Substitutions in an antibody Fv against a DUF6950 protein

The target is a DUF6950 domain-containing protein from Paracoccaceae: MAEGLNAYLARTWDRPFVWGECDCTLWVADWCAERWGQDPAASFRGRYSTQDEAEALTAGGLLETIRPFMGFLVEWTEARPGDVGVVMIDGRETAAIRTENGWAVKSLAGMGEANMPALAIWGS

The starting Fv, with heavy and light chains each numbered sequentially: VH: QVELVQSGAEVKKPGESLKISCKGSGYTFTSYAIGWVRQAPGKGLEWMGIILPNLGLTRYSPSFQGQVTISADKSISTAYLQWSSLKASDTAMYYCARIIITFVSLYLDYWGQGTLVTVSS VL: DIALTQPASVSGSPGQSITISCTGTSSDVGVIGYVSWYQQHPGKAPKLMIYEDSKRPSGVSNRFSGSKSGNTASLTISGLQAEDEADYYCSSDGGRPFDQVFGGGTKLTVL

The two are predicted to dock like this:
Amino acid sequence: MAEGLNAYLARTWDRPFVWGECDCTLWVADWCAERWGQDPAASFRGRYSTQDEAEALTAGGLLETIRPFMGFLVEWTEARPGDVGVVMIDGRETAAIRTENGWAVKSLAGMGEANMPALAIWGS
Amino acid sequence: QVELVQSGAEVKKPGESLKISCKGSGYTFTSYAIGWVRQAPGKGLEWMGIILPNLGLTRYSPSFQGQVTISADKSISTAYLQWSSLKASDTAMYYCARIIITFVSLYLDYWGQGTLVTVSS
Amino acid sequence: DIALTQPASVSGSPGQSITISCTGTSSDVGVIGYVSWYQQHPGKAPKLMIYEDSKRPSGVSNRFSGSKSGNTASLTISGLQAEDEADYYCSSDGGRPFDQVFGGGTKLTVL
């Protein structure tokens, strides 16, 4: 469990941020596909390549946009390493992966971590 | 009380190897990255690279890729900078610093005292 | 290909305010990322003065302030004092994950 997460982080932590290929949402979806064999972003891939296009697809909020696709996981009130979630960062709902240190987010700087409550948490 | 203590000054000859250290205390070492910065005599600061000690993940500035090795031993809260074969141009002050990585930025909040490396024949 | 340009030197008298600029340059169009500022006295390690353009760490005097407009960040020191005489460096994202770049540094002289 933690070893699989650590391998994913080691492989992807310095991958360049590219809208529609490896962004804050798709980085988390790639983890879901690797960990559980299910891609919650499958229907969104290939449909955007810019920030504006991504924001248009999630105009009703990221959480409500992705919730219909998360049914392969259990929604929890407390996170464990390897779980995924949505956190609030500077007023924006943002996809994240739970680590031992907090919530990790793929970003332009590389990968950031912060301790904060999640709006929703999904895991096995 | 966050403190980064670096190993002492070194005087070396070209071709010799060297490993200098940076020991962190007063905080959870594995929760923060460590960066290395070079300052040649009379010159400005140059970014060398970063390590995430918990996973041992490293990334180098293009100017230093292949020139040095950054490593850490998290069991003793220590990061390292290492040369396999020193050159006279490696003469410089070397700083380690604790790195804060946010969702949008990276900055160096606490610095070690520096290690002076002098390489001369 | 990001570079940060600072003036080589600035000077001011005790009690005055001075501003040090840090301008991003690139062959490609882009806005510099968040900027941090470091103070270095002779023979000493650098010290973080400003992060994320305008935020001050605990223990840094409120005489130091930061701002950014477009591609130029500014460090302003009000009520200049003799101990402010030092070298000042800006730093920002180098255009690659986990990469940084420093400006060339500015020597502040207090006359």

All structures and binding effects here are inferred by computation, not observed in experiments.

The first mutant pairs heavy T58Q in CDR-H2 with heavy F103M in CDR-H3, and the prediction for binding is unfavorable. In the starting design, heavy T58 only grazes target W13, while heavy F103 rests on a hydrophobic patch of target I89, V105, G112, A114 and M116. The mutant has no reliable pose, so blaming the lost ring is only an inference. The starting design remains the reference.

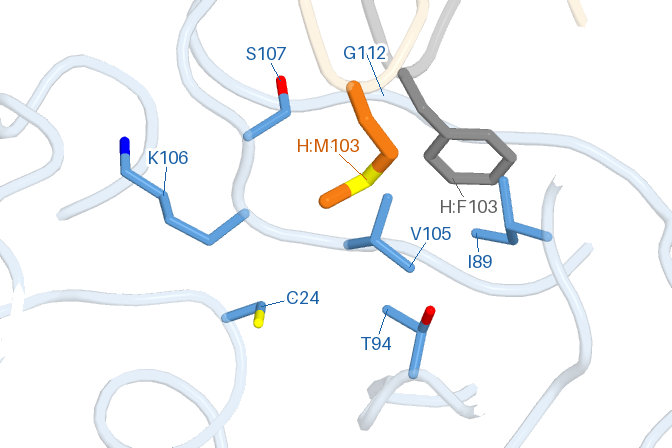
Heavy F103M near target I89, V105 and G112, with the old side chain gray, the new one orange and target residues blue. Each close-up shows one of several predicted models, with close polar atoms joined by dashes; a bond that most other predictions lack is treated as absent in the text.

Heavy I101S in CDR-H3 with light F98V in CDR-L3 makes predicted binding weaker. Heavy I101 has little contact, but light F98 lies against target W13, D14, G110 and M111 and forms a backbone hydrogen bond with target A109. Both substitutions remove nonpolar surface, a plausible cost, although the new contacts cannot be modelled confidently. Neither is kept.

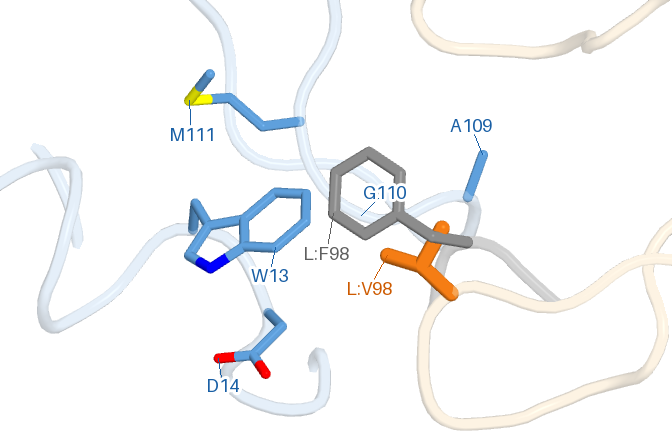
Light F98V overlaid on the reference pose, near target W13, D14 and M111.

For heavy F103L with light F98H, predicted binding is far stronger than that of the reference. Heavy L103 covers less of the hydrophobic patch, keeping target I89, but gains a backbone hydrogen bond with target L108. Light H98 preserves most of the phenylalanine's contacts, and its polar ring adds a hydrogen bond to the backbone of target M111. Elsewhere, heavy T30 and N54 now hydrogen-bond to target N101, and heavy I101 settles against target A109. The smaller side chains may let the loops seat more closely, though neither substitution can be credited alone. This mutant becomes the reference.

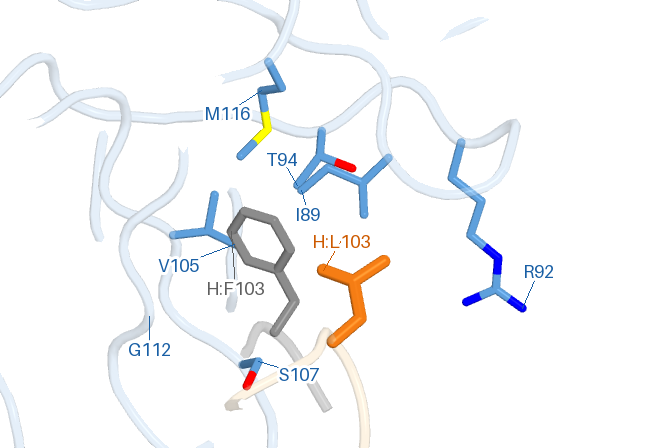
Heavy F103L among target I89, R92, V105 and S107.

Heavy L55F and L57F, both in CDR-H2, are evaluated together, and the computed call is favorable. Heavy 55 keeps target L9 and trades target N6 for T99, M111 and E113. Heavy 57 keeps target A10 and W13 and adds L9 and M111. Both rings now span from the target's helix to its neighboring strand, probably covering this largely nonpolar surface better than the leucines. Both carry forward.

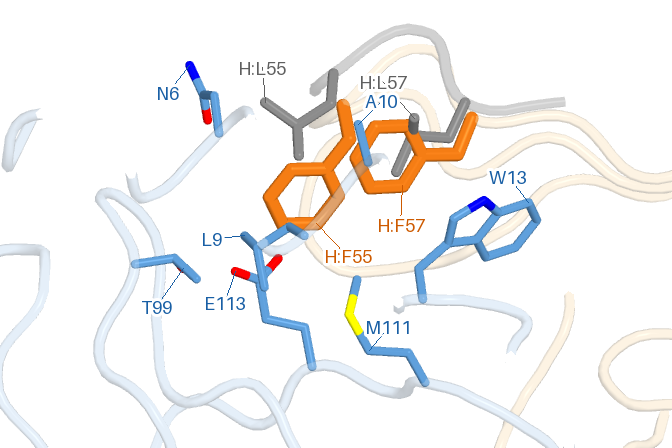
Heavy L55F and L57F with target L9, A10, W13 and M111.

Heavy F55L, combined with heavy I101L and S105R in CDR-H3, is expected to make binding much weaker. The reversion removes the ring lying on target L9 and M111, while I101L reshapes a side chain fitted against target A109, M111 and G112. S105R adds bulk and charge where serine just brushes target A109. With no dependable pose, any of these could be responsible, and the reference stands.

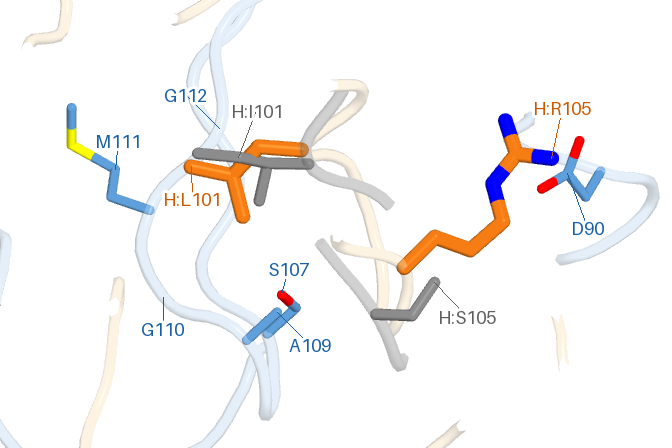
Heavy I101L and S105R near target D90, A109, M111 and G112.

With heavy S31A in CDR-H1 and heavy S105A, predicted binding is on par with the reference. Heavy 31 still skims target E113, though no longer N101, and heavy 105 still skims target A109. Neither hydroxyl seems to contribute much, and the alanines are not adopted.

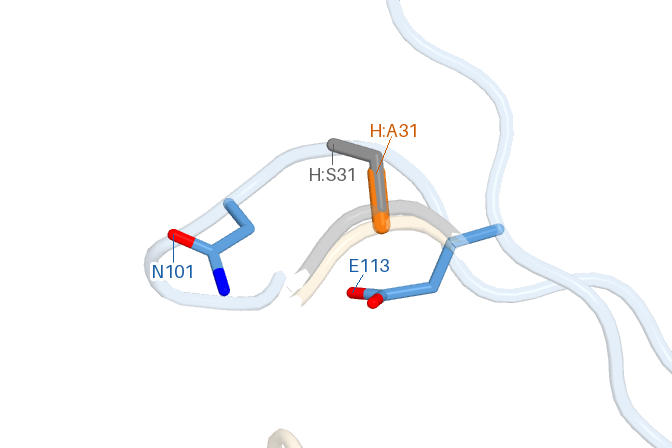
Heavy S31A beside target N101 and E113.

For heavy F57P, light D53N in CDR-L2 and light H98R, the prediction is strongly unfavorable. Proline removes the ring covering target L9, A10, W13 and M111, and constrains the backbone. Arginine puts a long, charged chain where histidine fits beside target W13 and bonds to the M111 backbone. Light D53 has no consistent target contact, making the other substitutions likelier causes, but no trustworthy pose confirms this. All are dropped.

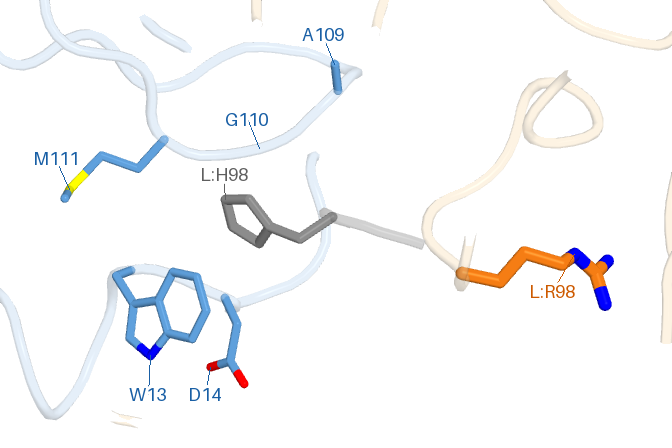
Light H98R superimposed on the reference pose, with target W13, D14 and M111.

Heavy A33P in CDR-H1, heavy N54H in CDR-H2 and light V31Q in CDR-L1 together make modelled binding stronger. Heavy N54 hydrogen-bonds to target N101 and E113, whereas histidine keeps the E113 bond and lies against N101. The heavy T30 backbone also gains a hydrogen bond to target N101. A ring that can both pack and hydrogen-bond seems to suit this polar patch. Heavy 33 and light 31 make no lasting target contact before or after, but could affect loop shape. All three enter the reference.

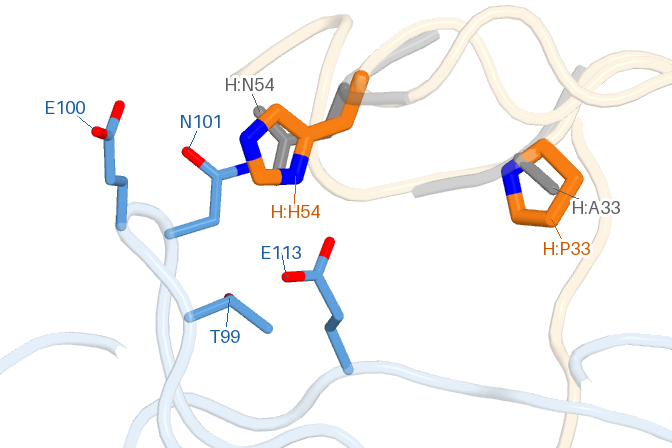
Heavy N54H and A33P, shown with target T99, N101 and E113.

The mutant carrying heavy S31D and L103I is predicted to bind far more weakly than the reference. Isoleucine retains leucine's contacts with target I89 and R92 and the backbone bond to L108, and heavy D31 even gains a hydrogen bond to target N115. Light E52 now sits near target D90, which may cause repulsion, but the contacts do not otherwise explain so large a loss. The reference is unchanged.

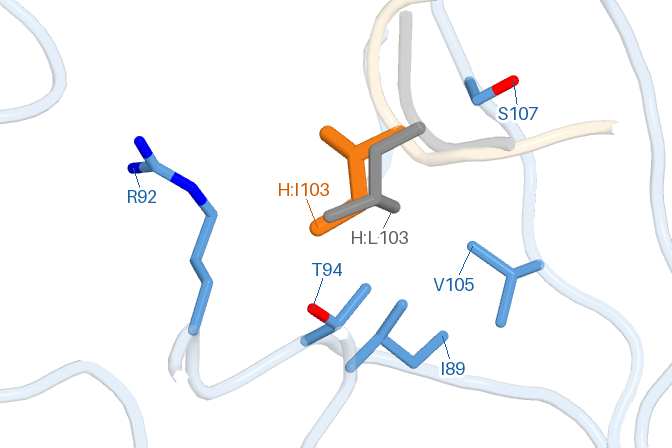
Heavy L103I among target I89, R92 and V105.

Heavy F57Y is evaluated with heavy V104F in CDR-H3, and the computed call is strongly unfavorable. Tyrosine adds a hydroxyl to a ring surrounded by nonpolar target L9, A10, W13 and M111. Heavy V104 only grazes target L108 and A109, and phenylalanine may not fit in its place. Both explanations are tentative because the mutant cannot be placed reliably. Neither substitution is kept.

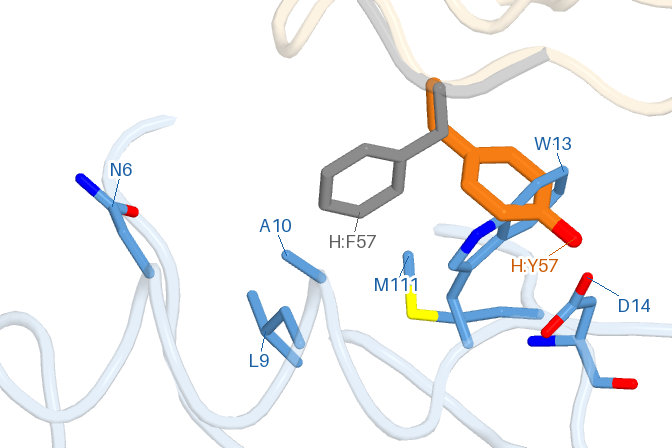
Heavy F57Y overlaid on the reference pose, near target L9, A10, W13 and M111.

Heavy S31P with heavy S105T makes essentially no difference to predicted binding. Both positions stay peripheral, with proline near target N101 and E113 and threonine near target A109. The heavy T30 backbone bond to target N101 and the heavy I101 contact with target A109 disappear, suggesting that these are dispensable or compensated for. The reference keeps its serines.

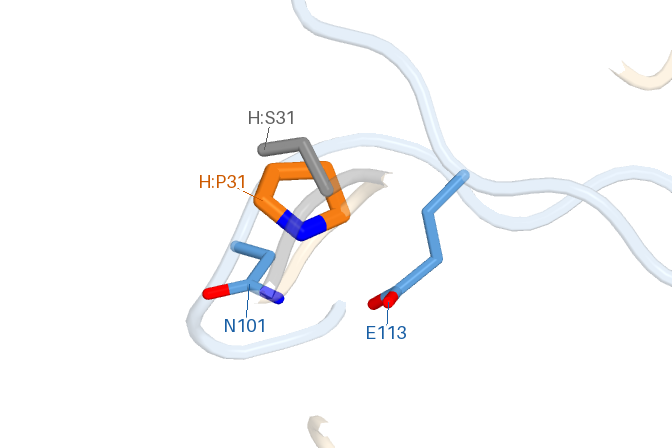
Heavy S31P beside target N101 and E113.

For heavy T30S in CDR-H1, heavy F57Y and light H98M, expected binding is far weaker than that of the reference, and no clear pose emerges. Serine could in principle preserve threonine's hydrogen bonding to target N101, but methionine cannot replace histidine's side-chain bond to target M111. Heavy Y57 again appears in a poor mutant, though never in isolation. None carries forward.

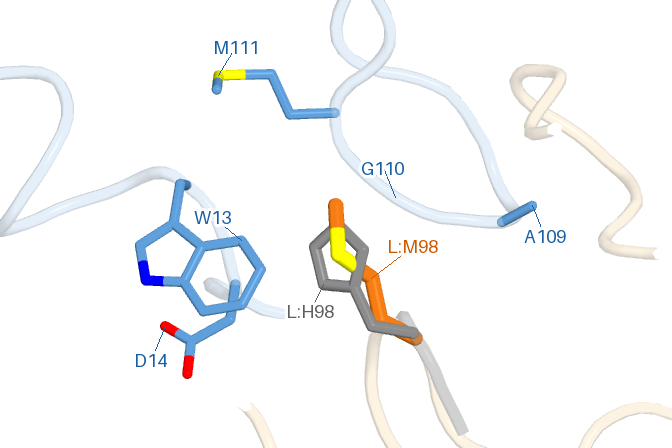
Light H98M placed on the reference pose, with target W13, A109 and M111.

Heavy L52Y in CDR-H2, together with heavy F55H and L103F, draws a strongly unfavorable prediction. Tyrosine may crowd target W13, which heavy L52 already contacts, and histidine brings polarity to the ring against target L9 and M111. Restoring heavy F103 might disturb the backbone bond to target L108. The mutant's placement is too uncertain to separate these ideas, and the reference holds.

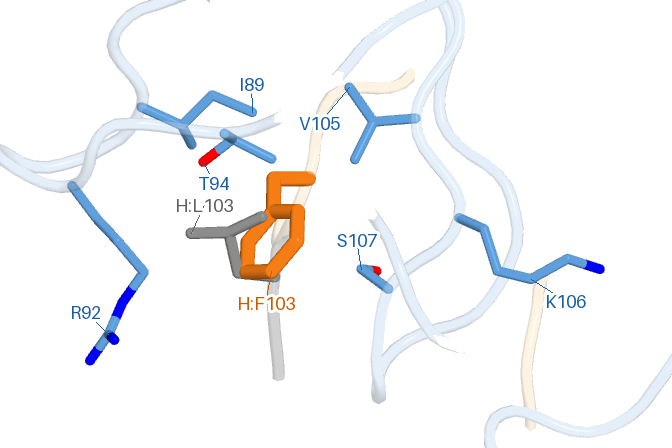
Heavy L103F among target I89, R92, V105 and S107.

Heavy H54F, F55E and L103P make computed binding much weaker. Phenylalanine cannot supply histidine's hydrogen bond to target E113, and glutamate replaces a packing ring with a negative charge near that same acidic residue. Proline lacks an amide hydrogen and could disrupt backbone pairing with target L108. These are chemical inferences without a credible pose, and all three substitutions are discarded.

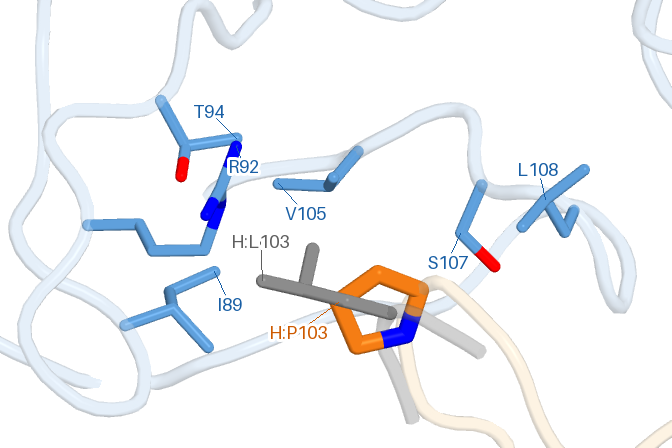
Heavy L103P overlaid on the reference pose, near target I89, R92 and L108.

With heavy H54N and R59Y, both in CDR-H2, predicted binding falls far below the reference. Heavy N54 hydrogen-bonds to target N101, but the E113 bond is gone. Heavy R59 lies against target W13 and forms a salt bridge with D14, whereas the uncharged tyrosine hardly reaches W13. Since earlier references tolerate heavy N54, losing the arginine probably matters more, though this is not tested alone. Neither is adopted.

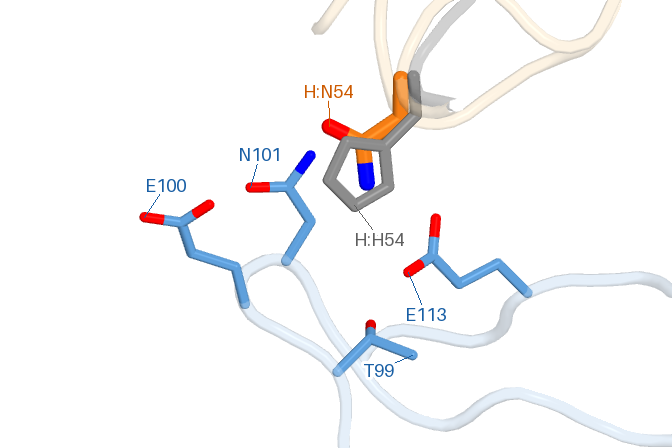
Heavy H54N with target T99, N101 and E113.

The best design carries heavy A33P, N54H, L55F, L57F and F103L with light V31Q and F98H. It has a confidently modelled interface and is predicted to bind far better than the starting Fv.

Its sequence is: VH: QVELVQSGAEVKKPGESLKISCKGSGYTFTSYPIGWVRQAPGKGLEWMGIILPHFGFTRYSPSFQGQVTISADKSISTAYLQWSSLKASDTAMYYCARIIITLVSLYLDYWGQGTLVTVSS VL: DIALTQPASVSGSPGQSITISCTGTSSDVGQIGYVSWYQQHPGKAPKLMIYEDSKRPSGVSNRFSGSKSGNTASLTISGLQAEDEADYYCSSDGGRPHDQVFGGGTKLTVL

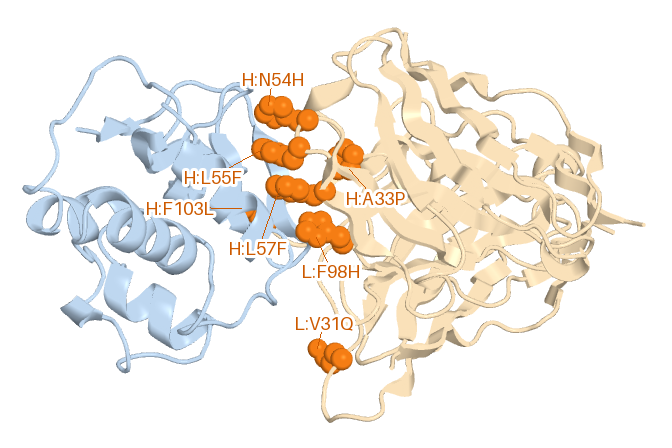
The whole final complex, with the target pale blue, the Fv pale orange and side chains that differ from the start as orange spheres.

Against this target, the predictions favor phenylalanines at heavy 55 and 57 over target L9 and M111, leucine at heavy 52 against target W13, and arginine at heavy 59 paired with target D14. They favor histidine where packing and hydrogen bonding meet, at heavy 54 by target N101 and E113 and at light 98 by target W13 and M111. Heavy T30 also bonds to target N101, and light P97 rests on target D14 and P16. In CDR-H3, they favor aliphatic side chains, with heavy I101 on target A109, M111 and G112 and heavy L103 on target I89 and R92, alongside backbone hydrogen bonds from heavy T102 and L103 to target S107 and L108.

Small, uncharged residues appear interchangeable at heavy 31 and 105. The predictions argue against charge at those positions, polar replacements at heavy 55 or 57, proline at heavy 57 or 103, and giving up heavy R59, heavy L103 or light H98, although each of these cautions comes from mutants with several substitutions.